Researcher: The target is a bacterial histidine phosphatase family protein: MSGLARLLLVRHGDTVGESRIRFHGSNDVALSETGRAEARRARAQVPLAGIDRMISSTQSRAWETALIIARGRPVLLESDFREIDFGRWEGLTRQEIAAQDPVLHADWEQQGAAFDFPGGEPRAAFRARVDRGLQRLMARQAEESVVVVAHKGVVRRLAETLTGEKLEAEQPLLGGVLQATRRADGAFALRTLLG

The starting minibinder is: SKELRRRRAKFIARFLKDEMKDIAKAARKGEVKEAKEEYDDLVKTYERLKGQLSKEQNKEVRKLFKEAKKIVKKYMKKYGVKD

The predicted pose of the binder on its target:
Amino acid sequence: MSGLARLLLVRHGDTVGESRIRFHGSNDVALSETGRAEARRARAQVPLAGIDRMISSTQSRAWETALIIARGRPVLLESDFREIDFGRWEGLTRQEIAAQDPVLHADWEQQGAAFDFPGGEPRAAFRARVDRGLQRLMARQAEESVVVVAHKGVVRRLAETLTGEKLEAEQPLLGGVLQATRRADGAFALRTLLG
Amino acid sequence: SKELRRRRAKFIARFLKDEMKDIAKAARKGEVKEAKEEYDDLVKTYERLKGQLSKEQNKEVRKLFKEAKKIVKKYMKKYGVKD
């Protein structure tokens, strides 16, 4: 039985690749100056004295954000928390995608989360590996509070899988922080701490 | 990859420098107990990360730690706080 009491979920800050407007999945882009500032804001929401483990995606933008938040705590790496590979659309804006692949873009708009990115990682495979990462995280039986620093898709999947709650389409924002807390009945409740 | 390791080393060095600036700023404001704790924690972080830095980067970072230590110690004395 998992001892997880609290899971803090952090989306990395903005990047030199303009992650606010461009799709970076498998592309390994570094934090921008704005992203560093966003990571410091997220740090203010993480009560480090009460945290047992800091876990990060292996990708630079997440790891750099985690380093800023950790302030001297070890950061463990979880490769299954890498962002989905957007394939053909890596590095593009939504406008560039619509201009380049208008039919596929229209399909994406209609199908939403069911749409598989052309040449990318299938959604089912992405969800499966993120769920495996969560299972590894939850394997410890001691009561724990854990921080995960990762990406929009990963944070959304972890929050939904753990709590059953749906997020707004724009959540989490860059540098955003969500908290999932175990209730007395064993279910997790989700709260937005920062955007 | 070699480029990834180089980027991470650069980020680590910049991070340590920025944290030391914040520690020095806190000490000057009289938050000397907090600054001392943060300094000690940052030394632990450096010990874990120093293997990712070049010889030249480590030399520079160690100089910066010595400077930050002097500042923290100076302001601990100024505000009557003992080690």

Modeller: All structures and binding outcomes here are predictions, and experiments might show something different.

Researcher: The first design changes binder Arg8 to Lys, Glu19 to Gln and Thr45 to Val. In helix 1, Arg8 touches target Trp63 and hydrogen-bonds to the Thr58 backbone, while Glu19 pairs with target Arg43 and Arg71. Thr45, in helix 2, rests on target Gly72. What happens?

Modeller: The calculation favors the trio, which becomes the working design. The pose shifts: Lys8 retains only target Trp63, Gln19 meets target Ile68, and Val45 grazes the surface. No single substitution can take the credit.

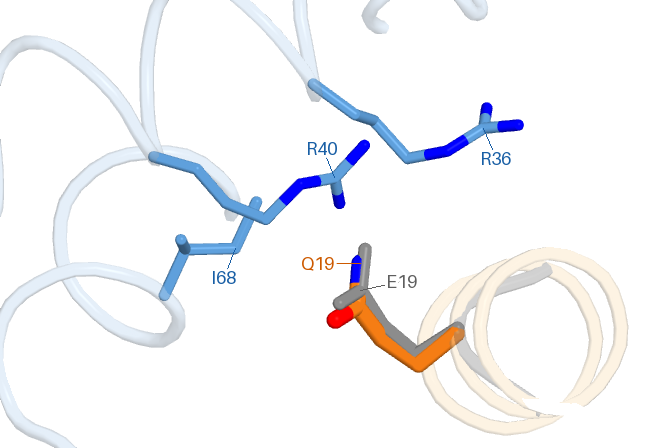
Binder Glu19 to Gln, with the old side chain overlaid in gray, the new in orange, and target Arg36, Arg40 and Ile68 in blue. Throughout, dashed lines are the polar contacts of just the one model drawn; some don't hold up in repeat predictions, and the text doesn't count them.

Researcher: Next come Ile12 to Leu, Gln19 to Glu and, in helix 2, Asp41 to Thr. The old residues contact target Trp63, Ile68 and Arg71, respectively.

Modeller: This combination is strongly disfavored. In a shifted pose, Leu12 meets target Leu67 and Glu19 pairs with target Arg43, but Thr41 cannot keep the salt bridge to target Arg71. That loss may contribute.

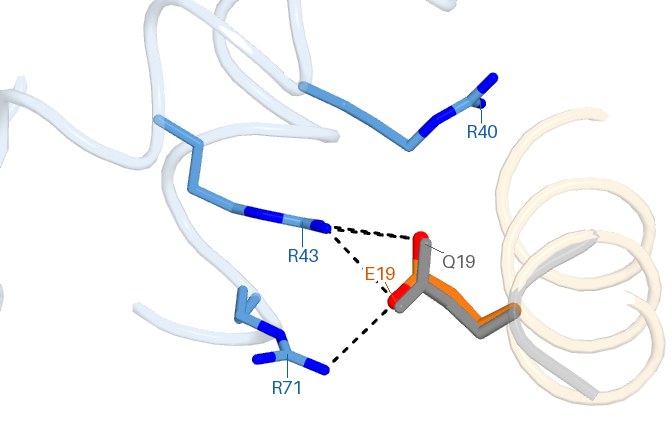
Binder Gln19 to Glu, overlaid near target Arg40, Arg43 and Arg71.

Researcher: What about Asp22 to Glu? This helix 1 aspartate forms salt bridges with target Arg36 and Arg40, close to target Glu33.

Modeller: The calculation comes down heavily against it. Glu22 keeps target Arg36 and stays near the like-charged Glu33, but loses Arg40. Binder Asp18 also loses target Arg36. The extra carbon probably misplaces the charge.

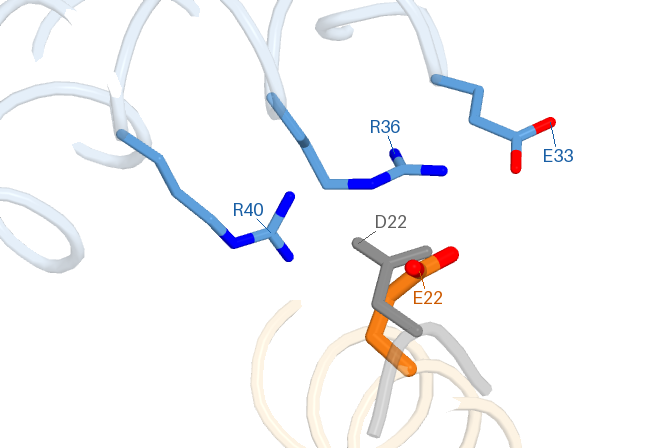
Binder Asp22 to Glu beside target Glu33, Arg36 and Arg40.

Researcher: And Asp22 to Arg, with Glu38 to Leu and Arg48 to Met in helix 2? Asp22 holds those two arginines, Glu38 pairs with target Arg43, and Arg48 hydrogen-bonds to the target's Gly72 backbone while touching its Arg73 and Pro74.

Modeller: They are strongly disfavored, and no reliable binding arrangement emerges. Placing arginine among target arginines while removing other polar contacts is a plausible cause.

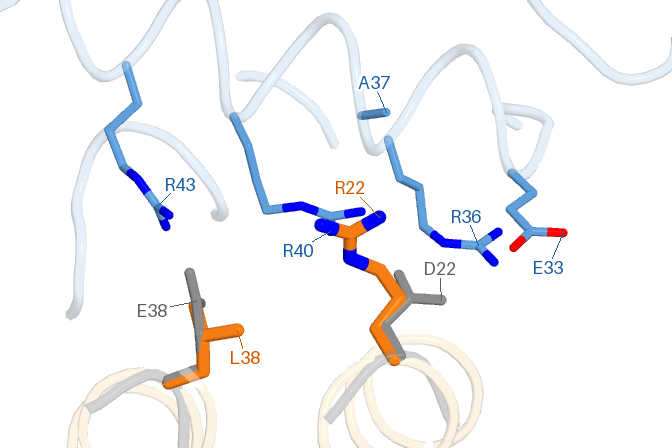
Binder Asp22 to Arg and Glu38 to Leu, superimposed on the earlier pose near target Arg36, Arg40 and Arg43.

Researcher: How does Glu38 to Ala fare alone, at the position paired with target Arg43?

Modeller: It is disfavored by a wide margin. Ala38 makes no lasting contact, presumably because it has neither the charge nor the reach.

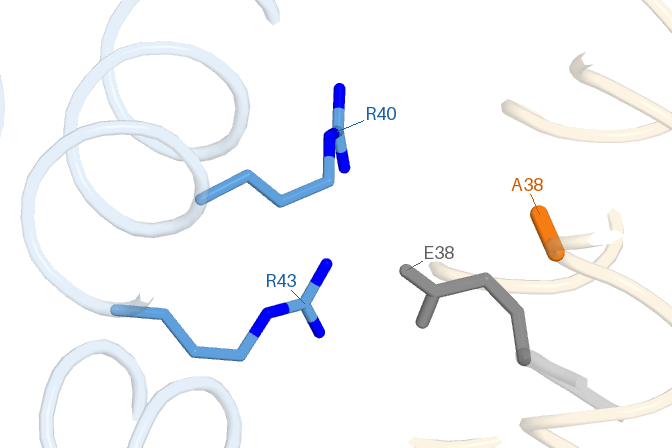
Binder Glu38 to Ala with target Arg40 and Arg43.

Researcher: In helix 1, Phe15 lies against target Glu64, Leu67 and Ile68. What does Phe15 to Asn do?

Modeller: The calculation strongly disfavors it. Asn15 only brushes target Ile68, and the pose shifts. A small polar side chain seems a poor cover for this hydrophobic patch.

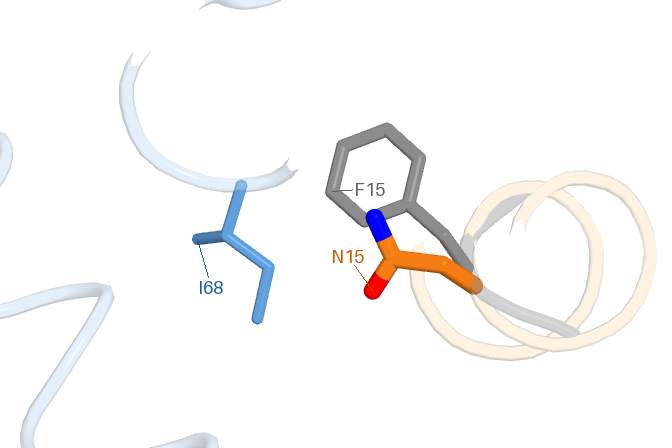
Binder Phe15 to Asn, overlaid beside target Ile68.

Researcher: Now take Ile12 to Leu, Phe15 to Tyr and Leu49 to Gly. Ile12 touches target Trp63, Phe15 covers that patch, and Leu49 reaches target Leu67 from helix 2.

Modeller: Together they are heavily disfavored. Tyr15 keeps target Glu64 and Leu67 but loses Ile68, while Leu12 and Gly49 have no stable partners. Reduced packing may be responsible, and glycine can also destabilize a helix, so tyrosine's own effect is unclear.

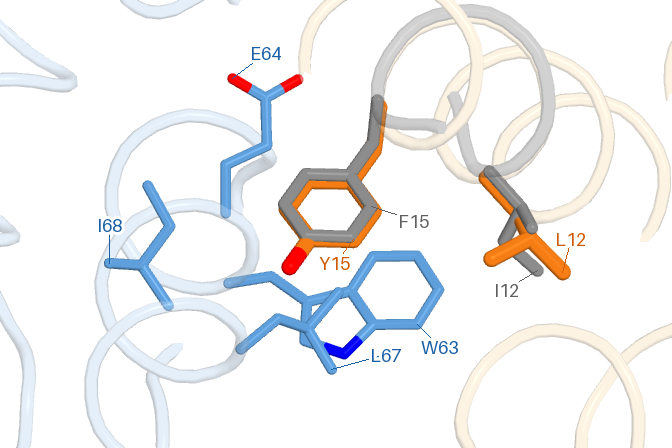
Binder Phe15 to Tyr and Ile12 to Leu with target Trp63, Glu64, Leu67 and Ile68.

Researcher: What of Gln19 to Glu by itself? The glutamine sits against target Ile68.

Modeller: That is disfavored. The pose shifts, Glu19 merely skims target Arg40, and the Ile68 contact goes. A neutral amide may suit the edge of a hydrophobic patch better than a charge does.

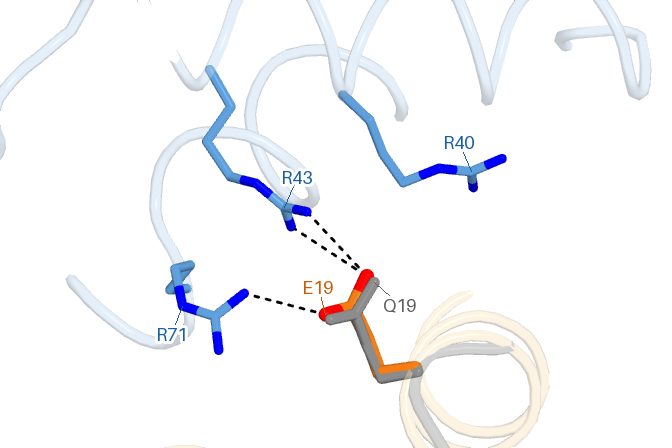
Binder Gln19 to Glu, overlaid near target Arg40, Arg43 and Arg71.

Researcher: And Phe15 to Gln, replacing the ring on target Glu64, Leu67 and Ile68?

Modeller: It is sharply disfavored. The binder adopts a different pose, with Gln15 scarcely reaching target Ile68. As with asparagine, an amide apparently cannot replace the ring's nonpolar surface.

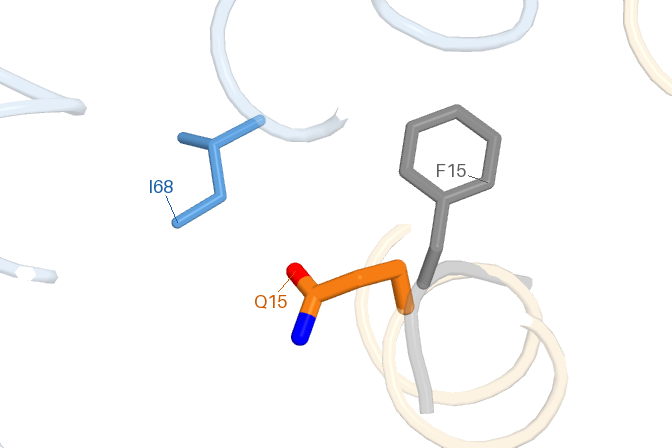
Binder Phe15 to Gln, overlaid beside target Ile68.

Researcher: Back at the binder's salt bridge with target Arg43, what about Glu38 to Trp?

Modeller: The calculation is about indifferent, so Glu38 stays. Trp38 lies against target Arg40, and that packing may offset the lost salt bridge, which alanine could not do.

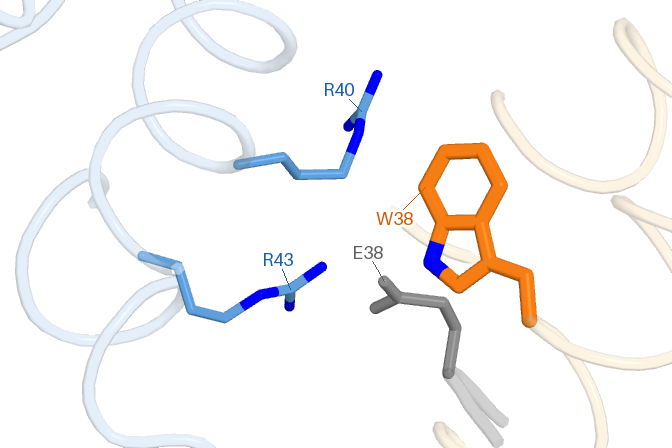
Binder Glu38 to Trp with target Arg40 and Arg43.

Researcher: Binder Val45 makes only glancing contact with target Leu67, Arg71 and Gly72. How does Val45 to Glu come out?

Modeller: Strongly disfavored. Glu45 settles against target Arg71 and Gly72, but the pose shifts and binder Arg48 loses its hydrogen bond and packing on that loop. The new contacts seem not to repay the loss.

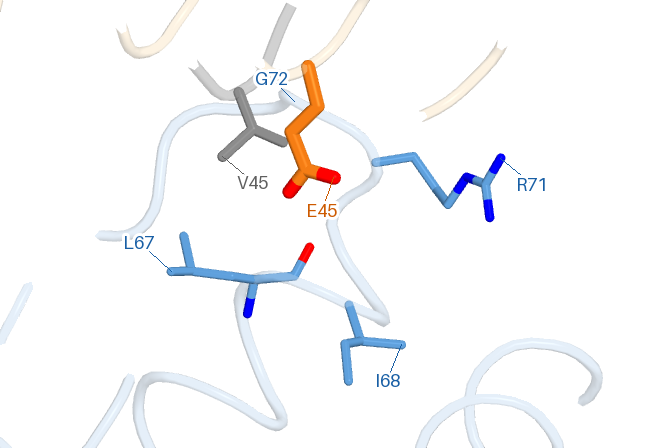
Binder Val45 to Glu with target Leu67, Ile68, Arg71 and Gly72.

Researcher: Next is Arg14 to Lys in helix 1, where the arginine touches target Ala30.

Modeller: This is favored by the calculation and joins the working design. Lys14 has no consistent partner, though binder Lys25 gains target Glu33 and binder Arg48 now hydrogen-bonds to the target's Arg71 backbone. The same gains accompany Glu38 to Ala, so the contacts do not explain the result.

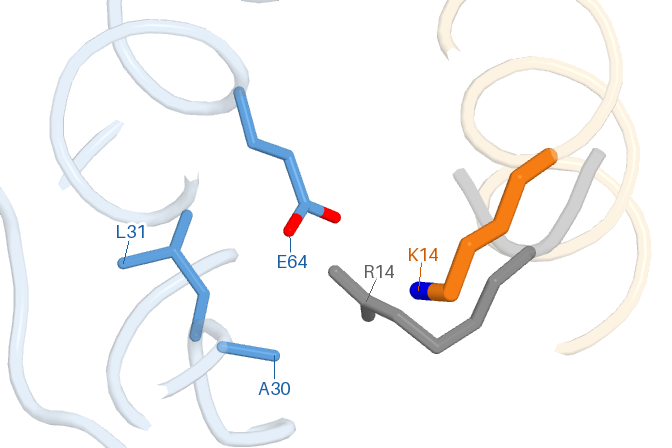
Binder Arg14 to Lys with target Ala30, Leu31 and Glu64.

Researcher: With binder Arg48 bonded to that backbone and resting on target Gly72, what does Arg48 to Gln do?

Modeller: The calculation disfavors it heavily. Gln48 only skims the target from Gly72 to Val75, without the hydrogen bond. Arginine's length and hydrogen-bond donors probably help it reach the backbone carbonyls.

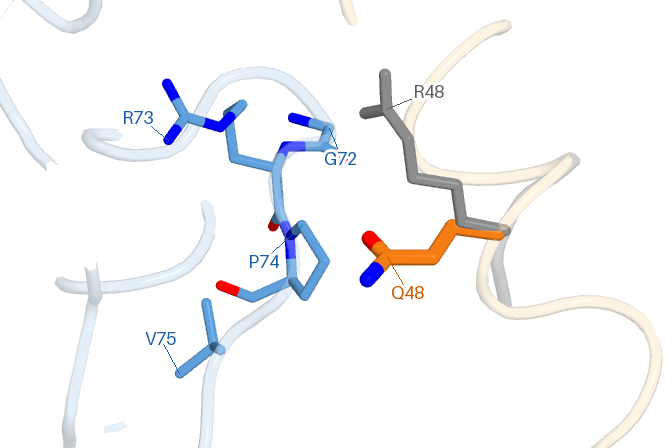
Binder Arg48 to Gln, overlaid near target Gly72, Arg73, Pro74 and Val75.

Researcher: Consider Phe11 to Met, Phe15 to Glu and Asp41 to Glu. Phe11, in helix 1, contacts target Ser60, Trp63, Glu64 and Leu67. Phe15 now covers target Leu67 and Ile68, and Asp41 pairs with target Arg71.

Modeller: The set is strongly disfavored. Met11 keeps the same partners and Glu41 keeps the salt bridge. Glu15 is the likeliest culprit, since it puts a charge on the hydrophobic patch, near the target's negative Glu64.

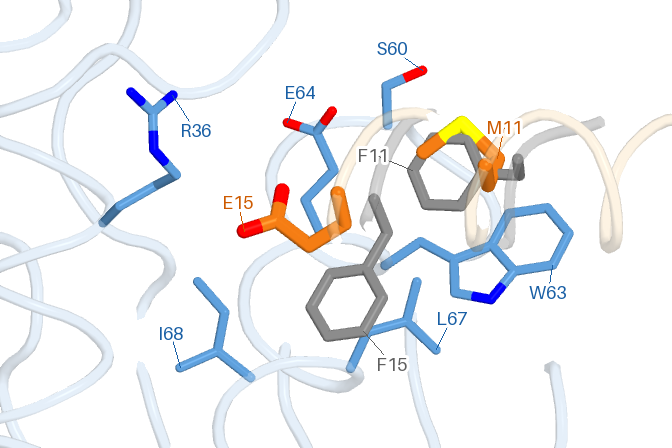
Binder Phe11 to Met and Phe15 to Glu with target Ser60, Trp63, Glu64, Leu67 and Ile68.

Researcher: And Phe11 to Met alone, against target Ser60, Trp63, Glu64 and Leu67?

Modeller: The calculation favors it, and it enters the working design. Met11 keeps those neighbors, while binder Arg7 gains target Trp63, and binder Lys14 and Asp18 form salt bridges with target Glu64 and Arg36, respectively. Flexible methionine may let the helix seat more comfortably.

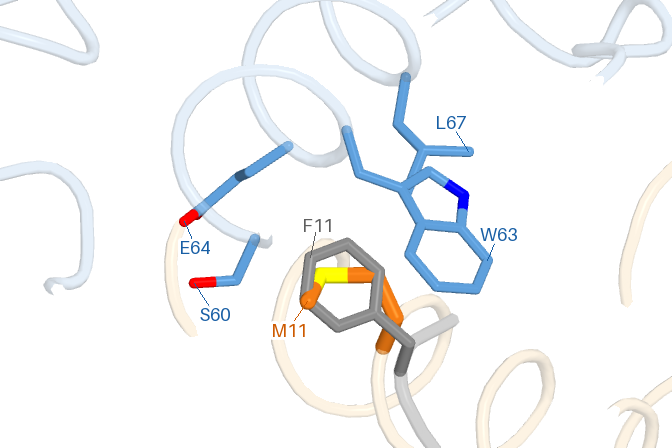
Binder Phe11 to Met with target Ser60, Trp63, Glu64 and Leu67.

Researcher: What about Phe15 to Asp, where the ring covers target Leu67 and Ile68?

Modeller: It is greatly disfavored. Asp15 finds no stable contact, binder Met11 loses target Leu67, and binder Gln19 loses target Ile68. A short, charged side chain appears to undo the surrounding packing too.

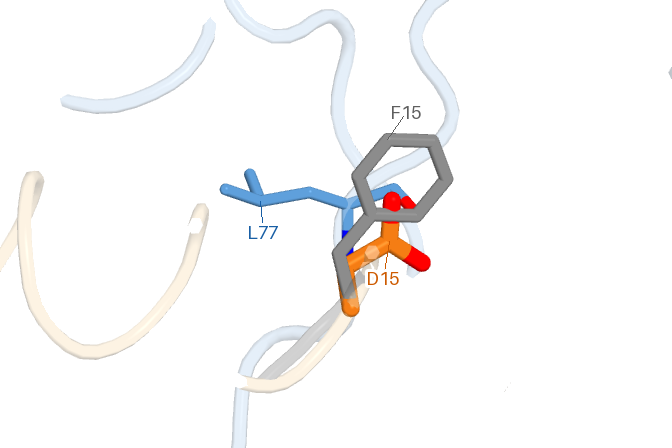
Binder Phe15 to Asp, overlaid on the new pose with target Leu77.

Researcher: Which design is best overall?

Modeller: The one carrying Arg8 to Lys, Phe11 to Met, Arg14 to Lys, Glu19 to Gln and Thr45 to Val. It is strongly favored over the start, with a confidently predicted interface. Its sequence is: SKELRRRKAKMIAKFLKDQMKDIAKAARKGEVKEAKEEYDDLVKVYERLKGQLSKEQNKEVRKLFKEAKKIVKKYMKKYGVKD

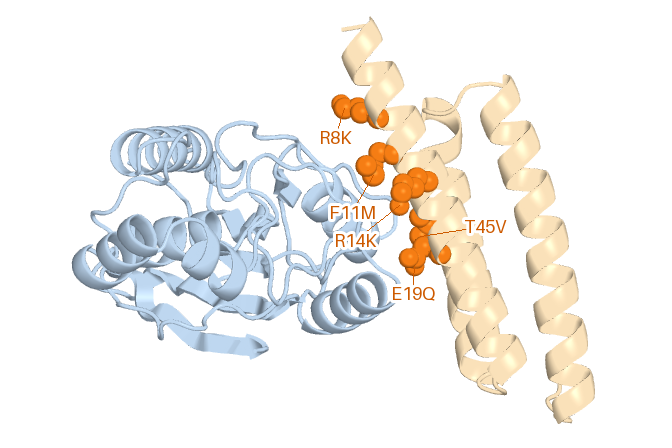
The final complex, with the target pale blue, the binder pale orange and the substituted side chains as orange spheres.

Researcher: So what does this target want from a binder?

Modeller: The predictions favor a hydrophobic center on helix 1, with Met11 beside target Trp63 and Phe15 over target Leu67 and Ile68. Nearby, they prefer lysine to arginine at binder position 14, and glutamine to glutamate at 19.

Around that center, they favor binder acids facing target arginines: Asp18 with Arg36, the short Asp22 with Arg36 and Arg40, Glu38 with Arg43, and Asp41 with Arg71, although no substitution isolates positions 18 or 41. Tryptophan serves about as well at 38, and Arg48 supplies a long hydrogen-bond donor for the target's loop backbone.

On the binder, the predictions argue against small polar or acidic residues at 15, a longer acid at 22, alanine at 38, glutamate at 45 and glutamine at 48.